Biochemist: The target is the bacterial endoribonuclease YoeB: MGFRLVFSKQALKDARKLEQASLDRKAKKLLKILSENPFQNPPPYETLVGDLTGKYSRRINIHHRLVYKVLEEESTVIVFRMWTHYE

The starting nanobody is: QVQLVESGGGLVQAGGSLRLSCAASGFTVSDQLVGWYRQAPGKQRELVAAIAFLALKFYADFVKGRFTISRGNAKNTVYLQMNSLSVEDTAVYYCATYLGTPDLSGYTDYWGQGTQVTVSS

Predicted starting complex, target first:
């Protein structure tokens, strides 16, 4: 494990909803990628702008995104959301 | 209040086994990454194994299948089963978790007091 994962309170609530929707396997695959190399491409990620400057997004499916920040010097990923963007 | 308490360390002969326990309070172990770390005298602390939500597990390369991380959610406890121990495994073993700060700008780390594991030849 190259990067430790830290989850916001909201990300934990999001994860429980994903588990109920049977999307936990897809979320788990992305979380493993983040823990090994948060900049791995493929799969692609987006650099976010505006209020979310400094954060990244990866698709869980066509409706859900994993939103996170990388503290590179601390080898840490903070996961903010795993949710439907713009709903 | 977040608290982590390790137990299960001791003296064991090479080739033997120990099971370490990390009892947690103030957070739910199935919600966060909980890691086992070790530190031998004069060495830097190093990751041994970690377990995150969705039962995602990580092991250091030196573990080589000898250790297994798991959790008991009813007891809010994380376990490290250590088999085939050698003298090189002698260290203080710590469990730790990392909780995001309220503003999500960073995190606070929480550590237990450690439990000594001593492997004799």
């Amino acid at each position: 494990m190259g990067f430790r994962l830290v989850f916001s309170k909201q990300a934990l609530k999001d994860a429980r909803k994903l588990e109920q929707a049977s999307l936990d396997r897809k979320a788990k695959k992305l979380l493993k990628i983040l823990s090994e190399n948060p900049f791995q491409n493929p799969p692609p990620y987006e650099t976010l702008v505006g209020d979310l400057t400094g954060k990244y997004s990866r698709r869980i499916n066509i409706h859900h995104r994993l939103v996170y920040k990388v503290l590179e010097e601390e080898s840490t990923v903070i996961v903010f959301r795993m949710w439907t963007h713009y709903e | 209040q977040v608290q982590l308490v390790e137990s299960g360390g001791g003296l064991v002969q090479a080739g033997g086994s120990l099971r370490l326990s990390c009892a947690a309070s103030g957070f739910t172990v199935s919600d966060q990454l909980v890691g086992w770390y070790r530190q031998a005298p004069g060495k830097q602390r190093e990751l041994v194994a970690a377990i995150a939500f969705l039962a995602l597990k990580f092991y250091a390369d030196f573990v080589k299948g000898r250790f297994t991380i798991s959790r008991g959610n009813a007891k809010n406890t994380v376990y490290l089963q250590m088999n085939s121990l050698s003298v090189e495994d002698t260290a203080v073993y710590y469990c730790a978790t990392y909780l995001g700060t309220p503003d999500l700008s960073g995190y606070t780390d929480y550590w237990g007091q450690g439990t000594q594991v001593t492997v004799s030849s």

Structural biologist: None of these binders has been made or assayed, so every structure and every effect on binding is a prediction.

Biochemist: The first variant is F58N, in CDR2, where the phenylalanine lies against the target's M1 and S35. What happens?

Structural biologist: Predicted affinity is far lower, and the nanobody cannot be placed reliably on the target. A small polar amide is probably a poor substitute for a hydrophobic ring beside methionine. The starting design remains the baseline.

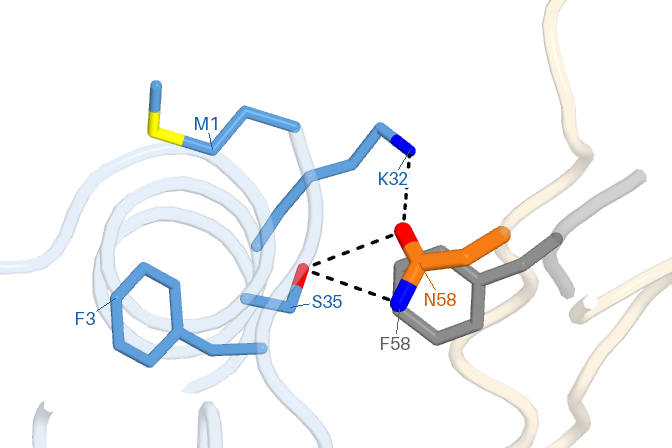
F58N beside target M1, K32 and S35, with the old side chain gray, the new one orange and target residues blue. These views use one predicted model apiece and draw its polar contacts as dashes; the description keeps to bonds found in a majority of the models.

Biochemist: What about Q32F in CDR1? The glutamine only grazes target F7 and L12.

Structural biologist: This also gives much lower predicted affinity, with no trustworthy binding geometry. Hydrophobic neighbors may not leave room for a rigid ring, though there are no contacts to check that against.

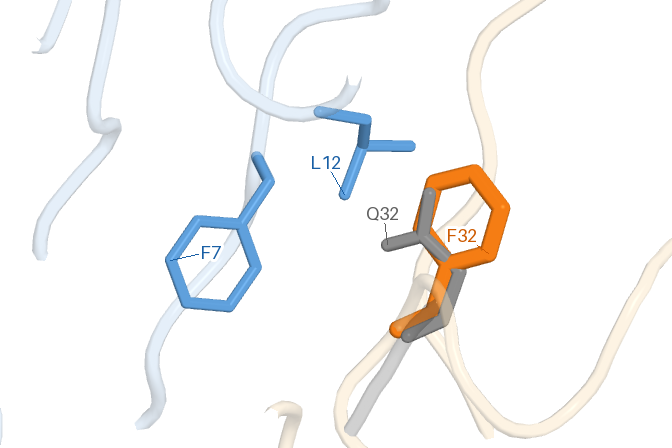
Q32F laid onto the baseline's pose, near target F7 and L12.

Biochemist: In CDR2, L56 rests on target K28 and L31. How does L56Y fare?

Structural biologist: Predicted affinity falls steeply, and the arrangement of the complex becomes uncertain. Leucine can cover a target leucine and the hydrocarbon stem of a lysine, whereas tyrosine may be too long and flat for that space.

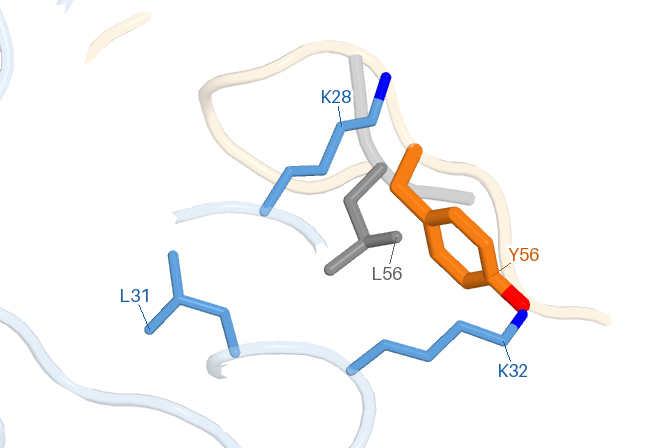
L56Y superimposed on the baseline's pose, with target K28, L31 and K32.

Biochemist: G100P changes a CDR3 glycine that just brushes target V6. What follows?

Structural biologist: Predicted affinity is far higher. The proline sits against V6, the binder's Q32 now packs against target F7 and hydrogen bonds to its backbone, and binder A50 meets target M1. Binder F53 loses target L31, and binder L54 loses target D24. Proline plausibly helps by adding nonpolar surface and stiffening the loop. G100P joins the baseline.

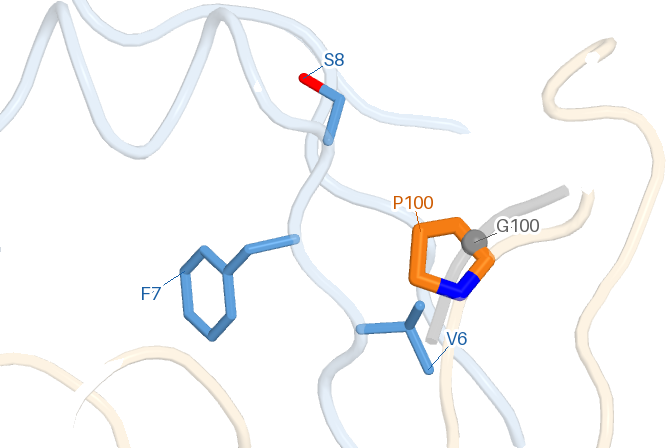
G100P with target V6, F7 and S8.

Biochemist: On that baseline, L54 in CDR2 touches target K28 and hydrogen bonds to it through the binder's backbone. What does L54H do?

Structural biologist: It lowers predicted affinity. Histidine keeps those interactions, lies against target E19, and hydrogen bonds to both E19 and the backbone of target A15. Nearby, binder F53 trades target L12 for L31. The new hydrogen bonds may not repay the cost of taking polar groups out of water.

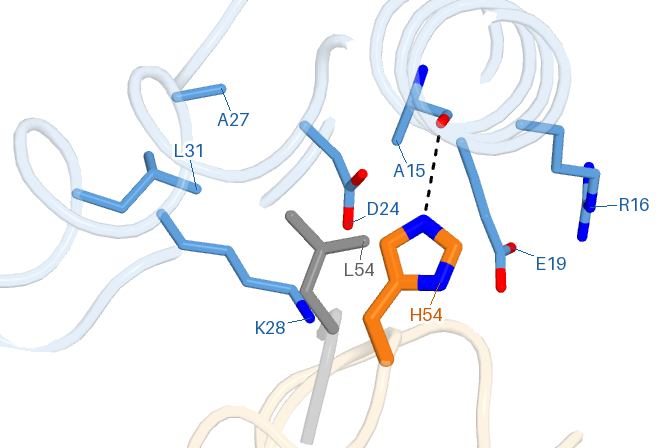
L54H among target A15, E19, D24 and K28.

Biochemist: And L54D, putting a carboxylate where the leucine meets target K28?

Structural biologist: Predicted affinity is far lower, and no dependable placement emerges. Although the lysine offers an opposite charge, the target's E19 and D24 are also close. Repulsion and lost hydrophobic surface could both contribute.

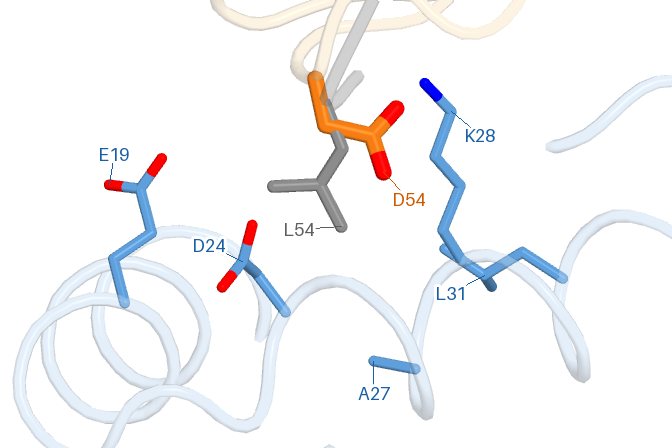
L54D laid onto the baseline's pose, near target E19, D24 and K28.

Biochemist: Binder L56 now contacts target K28, L31 and K32. What is the effect of L56Q?

Structural biologist: A large drop in predicted affinity, again without a reliable structure. Glutamine is roughly leucine's size, which suggests that its polar end is unwelcome against L31 and the lysine stems.

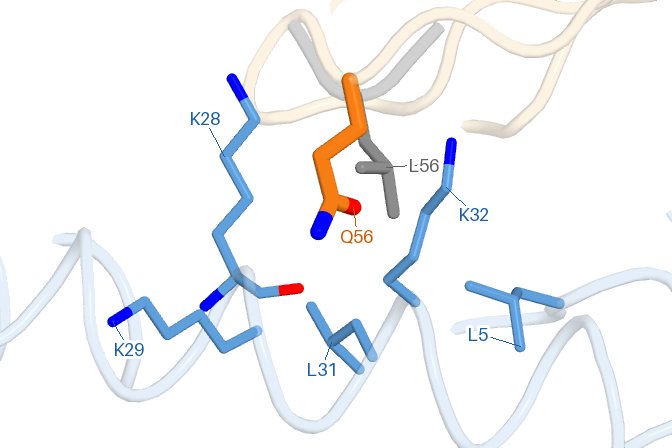
L56Q overlaid on the baseline's pose, with target K28, L31 and K32.

Biochemist: Next door, binder K57 uses its backbone to hydrogen bond to target K32. Does K57E matter?

Structural biologist: Predicted affinity is essentially unchanged. The hydrogen bond goes, and the glutamate only skims K32. This side chain seems too peripheral for a charge reversal to count, and the baseline keeps K57.

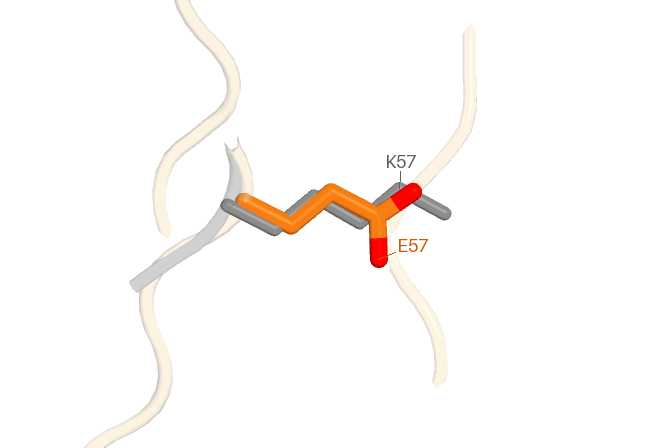
K57E, with no target residue near enough to be drawn.

Biochemist: G106I replaces a CDR3 glycine that lightly touches target L71 and I78. How does it compare?

Structural biologist: Predicted affinity comes out lower. Isoleucine does settle against L71, and binder L54 regains target D24, so the contacts don't explain the loss. Perhaps the loop needs a backbone shape that glycine adopts more easily.

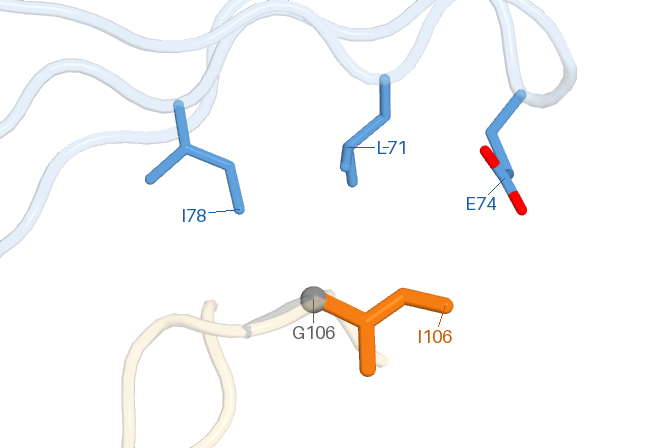
G106I beside target L71, E74 and I78.

Biochemist: What about L54F, at the leucine whose partner is target K28?

Structural biologist: Predicted affinity is higher. The backbone hydrogen bond to K28 stays, and the ring reaches across the target's helical residues A15, L18, E19, D24, A27, K28 and L31, as well as M82 in a loop. Binder F53 lets go of target L12, and binder F58 of target K32. Given the histidine and aspartate results, this hollow appears to prefer a large nonpolar group. The baseline now carries L54F/G100P.

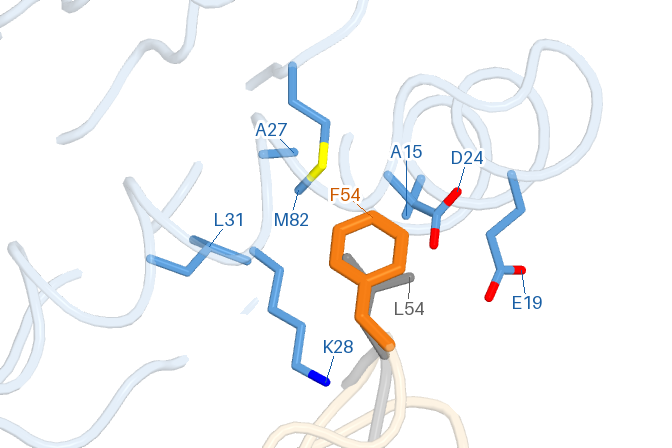
L54F among target A15, E19, D24, A27, K28, L31 and M82.

Biochemist: In CDR1, D31 leans on target L12 and forms a salt bridge with target R16. What comes of D31F?

Structural biologist: About the same predicted affinity. The ring lies against both L12 and R16, while binder F53 picks up target L12, L31 and M82. Added packing may offset the missing salt bridge. D31 stays in the baseline.

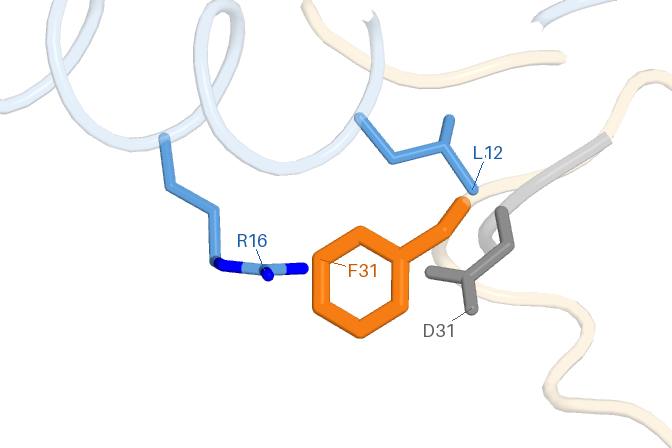
D31F with target L12 and R16.

Biochemist: Binder Q32 now sits against target F7 and hydrogen bonds to its backbone. How does Q32F behave in this setting?

Structural biologist: Predicted affinity is lower than the baseline's. Phenylalanine touches target L12 instead of F7, and the binder's L33 and A50 lose target M1. Since the mutation is unfavorable in both backgrounds, glutamine probably fits this spot better, and here it supplies a hydrogen bond to a target strand that the ring cannot.

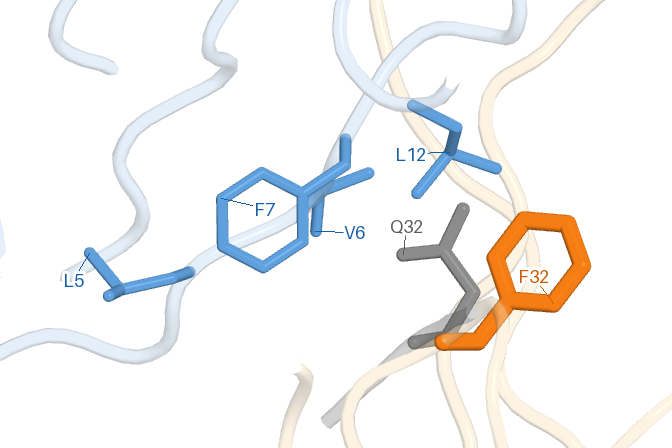
Q32F near target L5, V6, F7 and L12.

Biochemist: F58E puts an acid in place of the ring contacting target M1 and S35. What is the result?

Structural biologist: Predicted affinity goes down. Glutamate finds no lasting partner, and the binder's L33, L47 and A50 all lose M1, despite some new contacts elsewhere. A charge likely disrupts the hydrophobic cluster around that methionine.

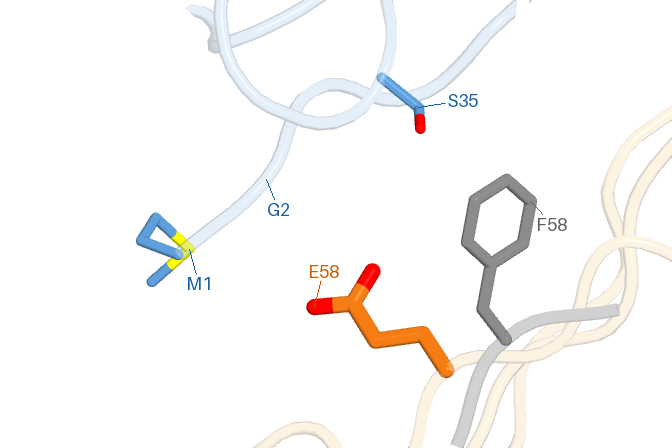
F58E with target M1, G2 and S35.

Biochemist: And F58L, replacing that same ring on target M1 and S35?

Structural biologist: Predicted affinity holds roughly level. Leucine keeps S35 but not M1. Binder L33 and A50 also lose M1, although framework residue L47 retains it, and L33 gains target L5. Set beside asparagine and glutamate, this suggests that being nonpolar matters more here than being aromatic. The baseline retains F58.

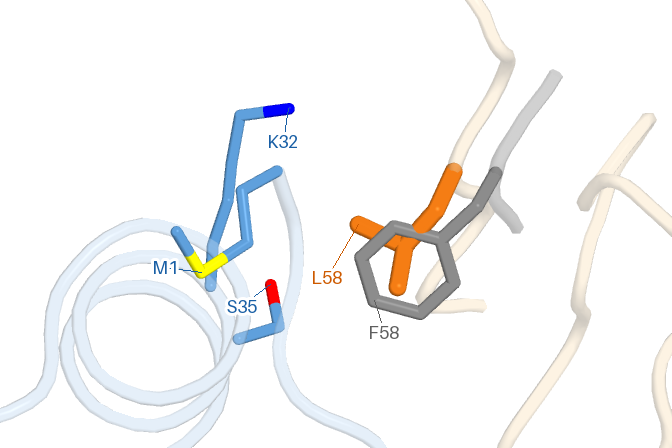
F58L beside target M1, K32 and S35.

Biochemist: A50 in CDR2 also touches target M1. What does A50L give?

Structural biologist: Much lower predicted affinity. Leucine still contacts M1, but binder L33 loses it, binder Q32 stops packing against target F7, and binder F54 loses target M82, while F53 gains contacts. Those shifts hardly account for so large a drop. The bigger side chain may crowd the space the methionine occupies.

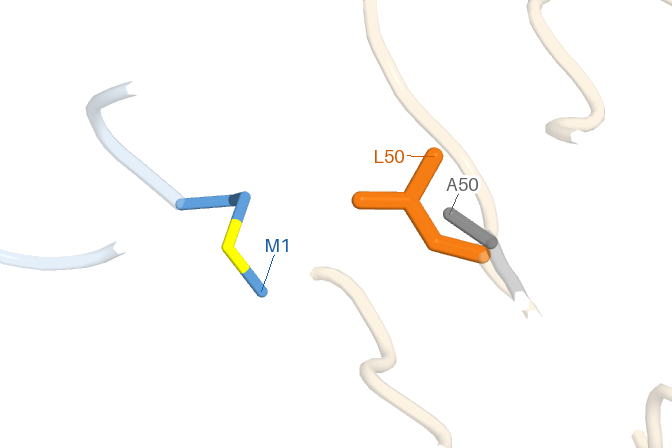
A50L next to target M1.

Biochemist: With F54 in place, binder L56 still lies on target K28, L31 and K32. What does L56Q do now?

Structural biologist: Predicted affinity is again far lower. Glutamine makes only glancing contact with K32, and the nanobody shifts on the target. Its L47 and A50 come off target M1, and its F54 off target E19. The leucine seems to help seat the whole of CDR2.

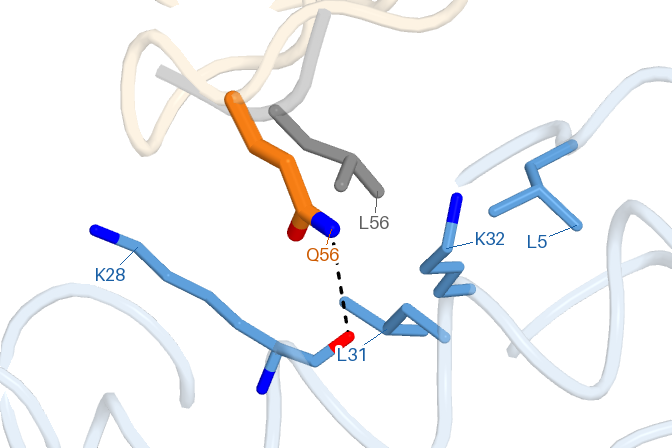
L56Q with target L5, K28, L31 and K32.

Biochemist: F53L changes a CDR2 ring that contacts target F7, A15 and E19. How does that variant do?

Structural biologist: Its predicted affinity is far higher. Leucine keeps F7 and A15 and exchanges E19 for target L12, with no contact changes elsewhere. The smaller branched side chain probably fits this hydrophobic patch better, particularly beside the binder's bulky F54. F53L enters the baseline.

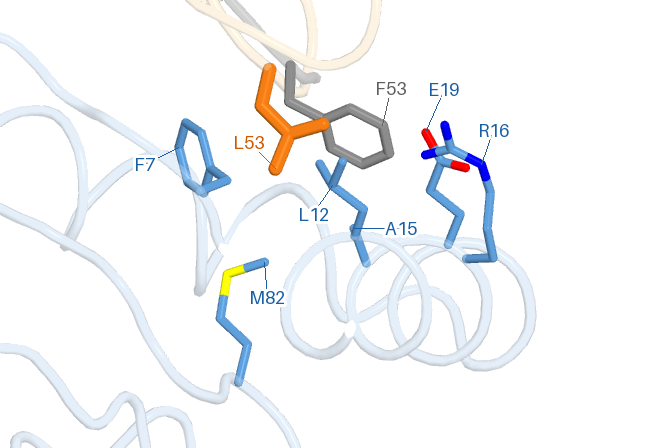
F53L among target F7, L12, A15 and E19.

Biochemist: What about L56F, at the leucine resting on target K28, L31 and K32?

Structural biologist: Predicted affinity is lower. The ring keeps the lysines but loses L31 and reaches target S35, which binder F58 gives up. Together with tyrosine and glutamine, this implies that the site needs leucine's shape as well as its hydrophobicity.

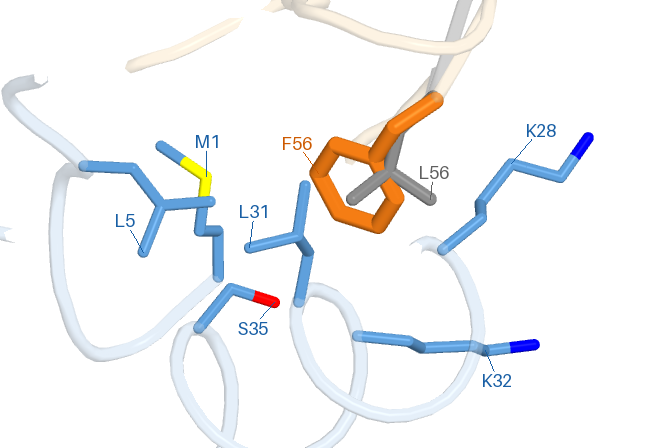
L56F near target K28, L31, K32 and S35.

Biochemist: Which design ranks highest overall?

Structural biologist: The F53L/L54F/G100P variant, with far higher predicted affinity than the start: QVQLVESGGGLVQAGGSLRLSCAASGFTVSDQLVGWYRQAPGKQRELVAAIALFALKFYADFVKGRFTISRGNAKNTVYLQMNSLSVEDTAVYYCATYLPTPDLSGYTDYWGQGTQVTVSS

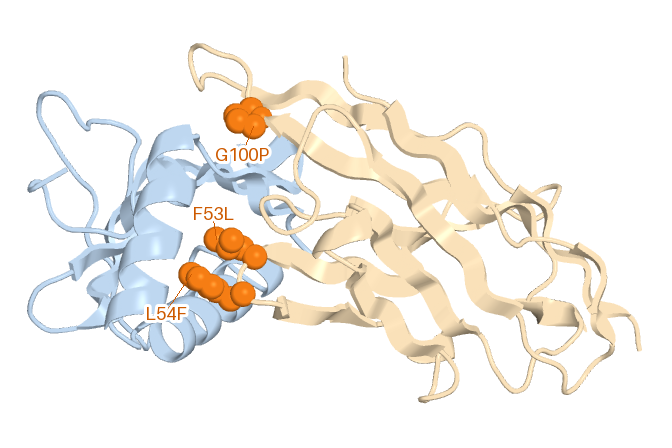
The final complex, with the target pale blue, the binder pale orange and side chains that differ from the start as orange spheres.

Biochemist: So what does this target want from a binder?

Structural biologist: The predictions favor a closely fitted hydrophobic CDR2 against the target's helices. That means leucine at binder position 53 for target F7, L12 and A15, phenylalanine at 54 for the hollow between target A15 and L31, and leucine at 56 for target L31 and the stems of K28 and K32. Around target M1, they favor the binder's L33 and L47, a small alanine at 50 and a nonpolar residue at 58, where phenylalanine and leucine do about equally well.

Along the target's strands, they favor proline at binder position 100 against V6, and glutamine at 32 bonding to the backbone of F7. In the modelled CDR3, Y98 also meets target R4, L104 covers target S8 and F80, the S105 backbone bonds to target K69, and Y107 bonds to R4 while lying on target V6, L71, E74 and T76, though no variant probes those binder positions.

Binder positions 31 and 57 tolerate the substitutions tried. The predictions argue against polar or charged side chains at 54, 56 and 58, aromatic rings at 32 and 56, and added bulk at 50 and 106, even where such a change creates new contacts.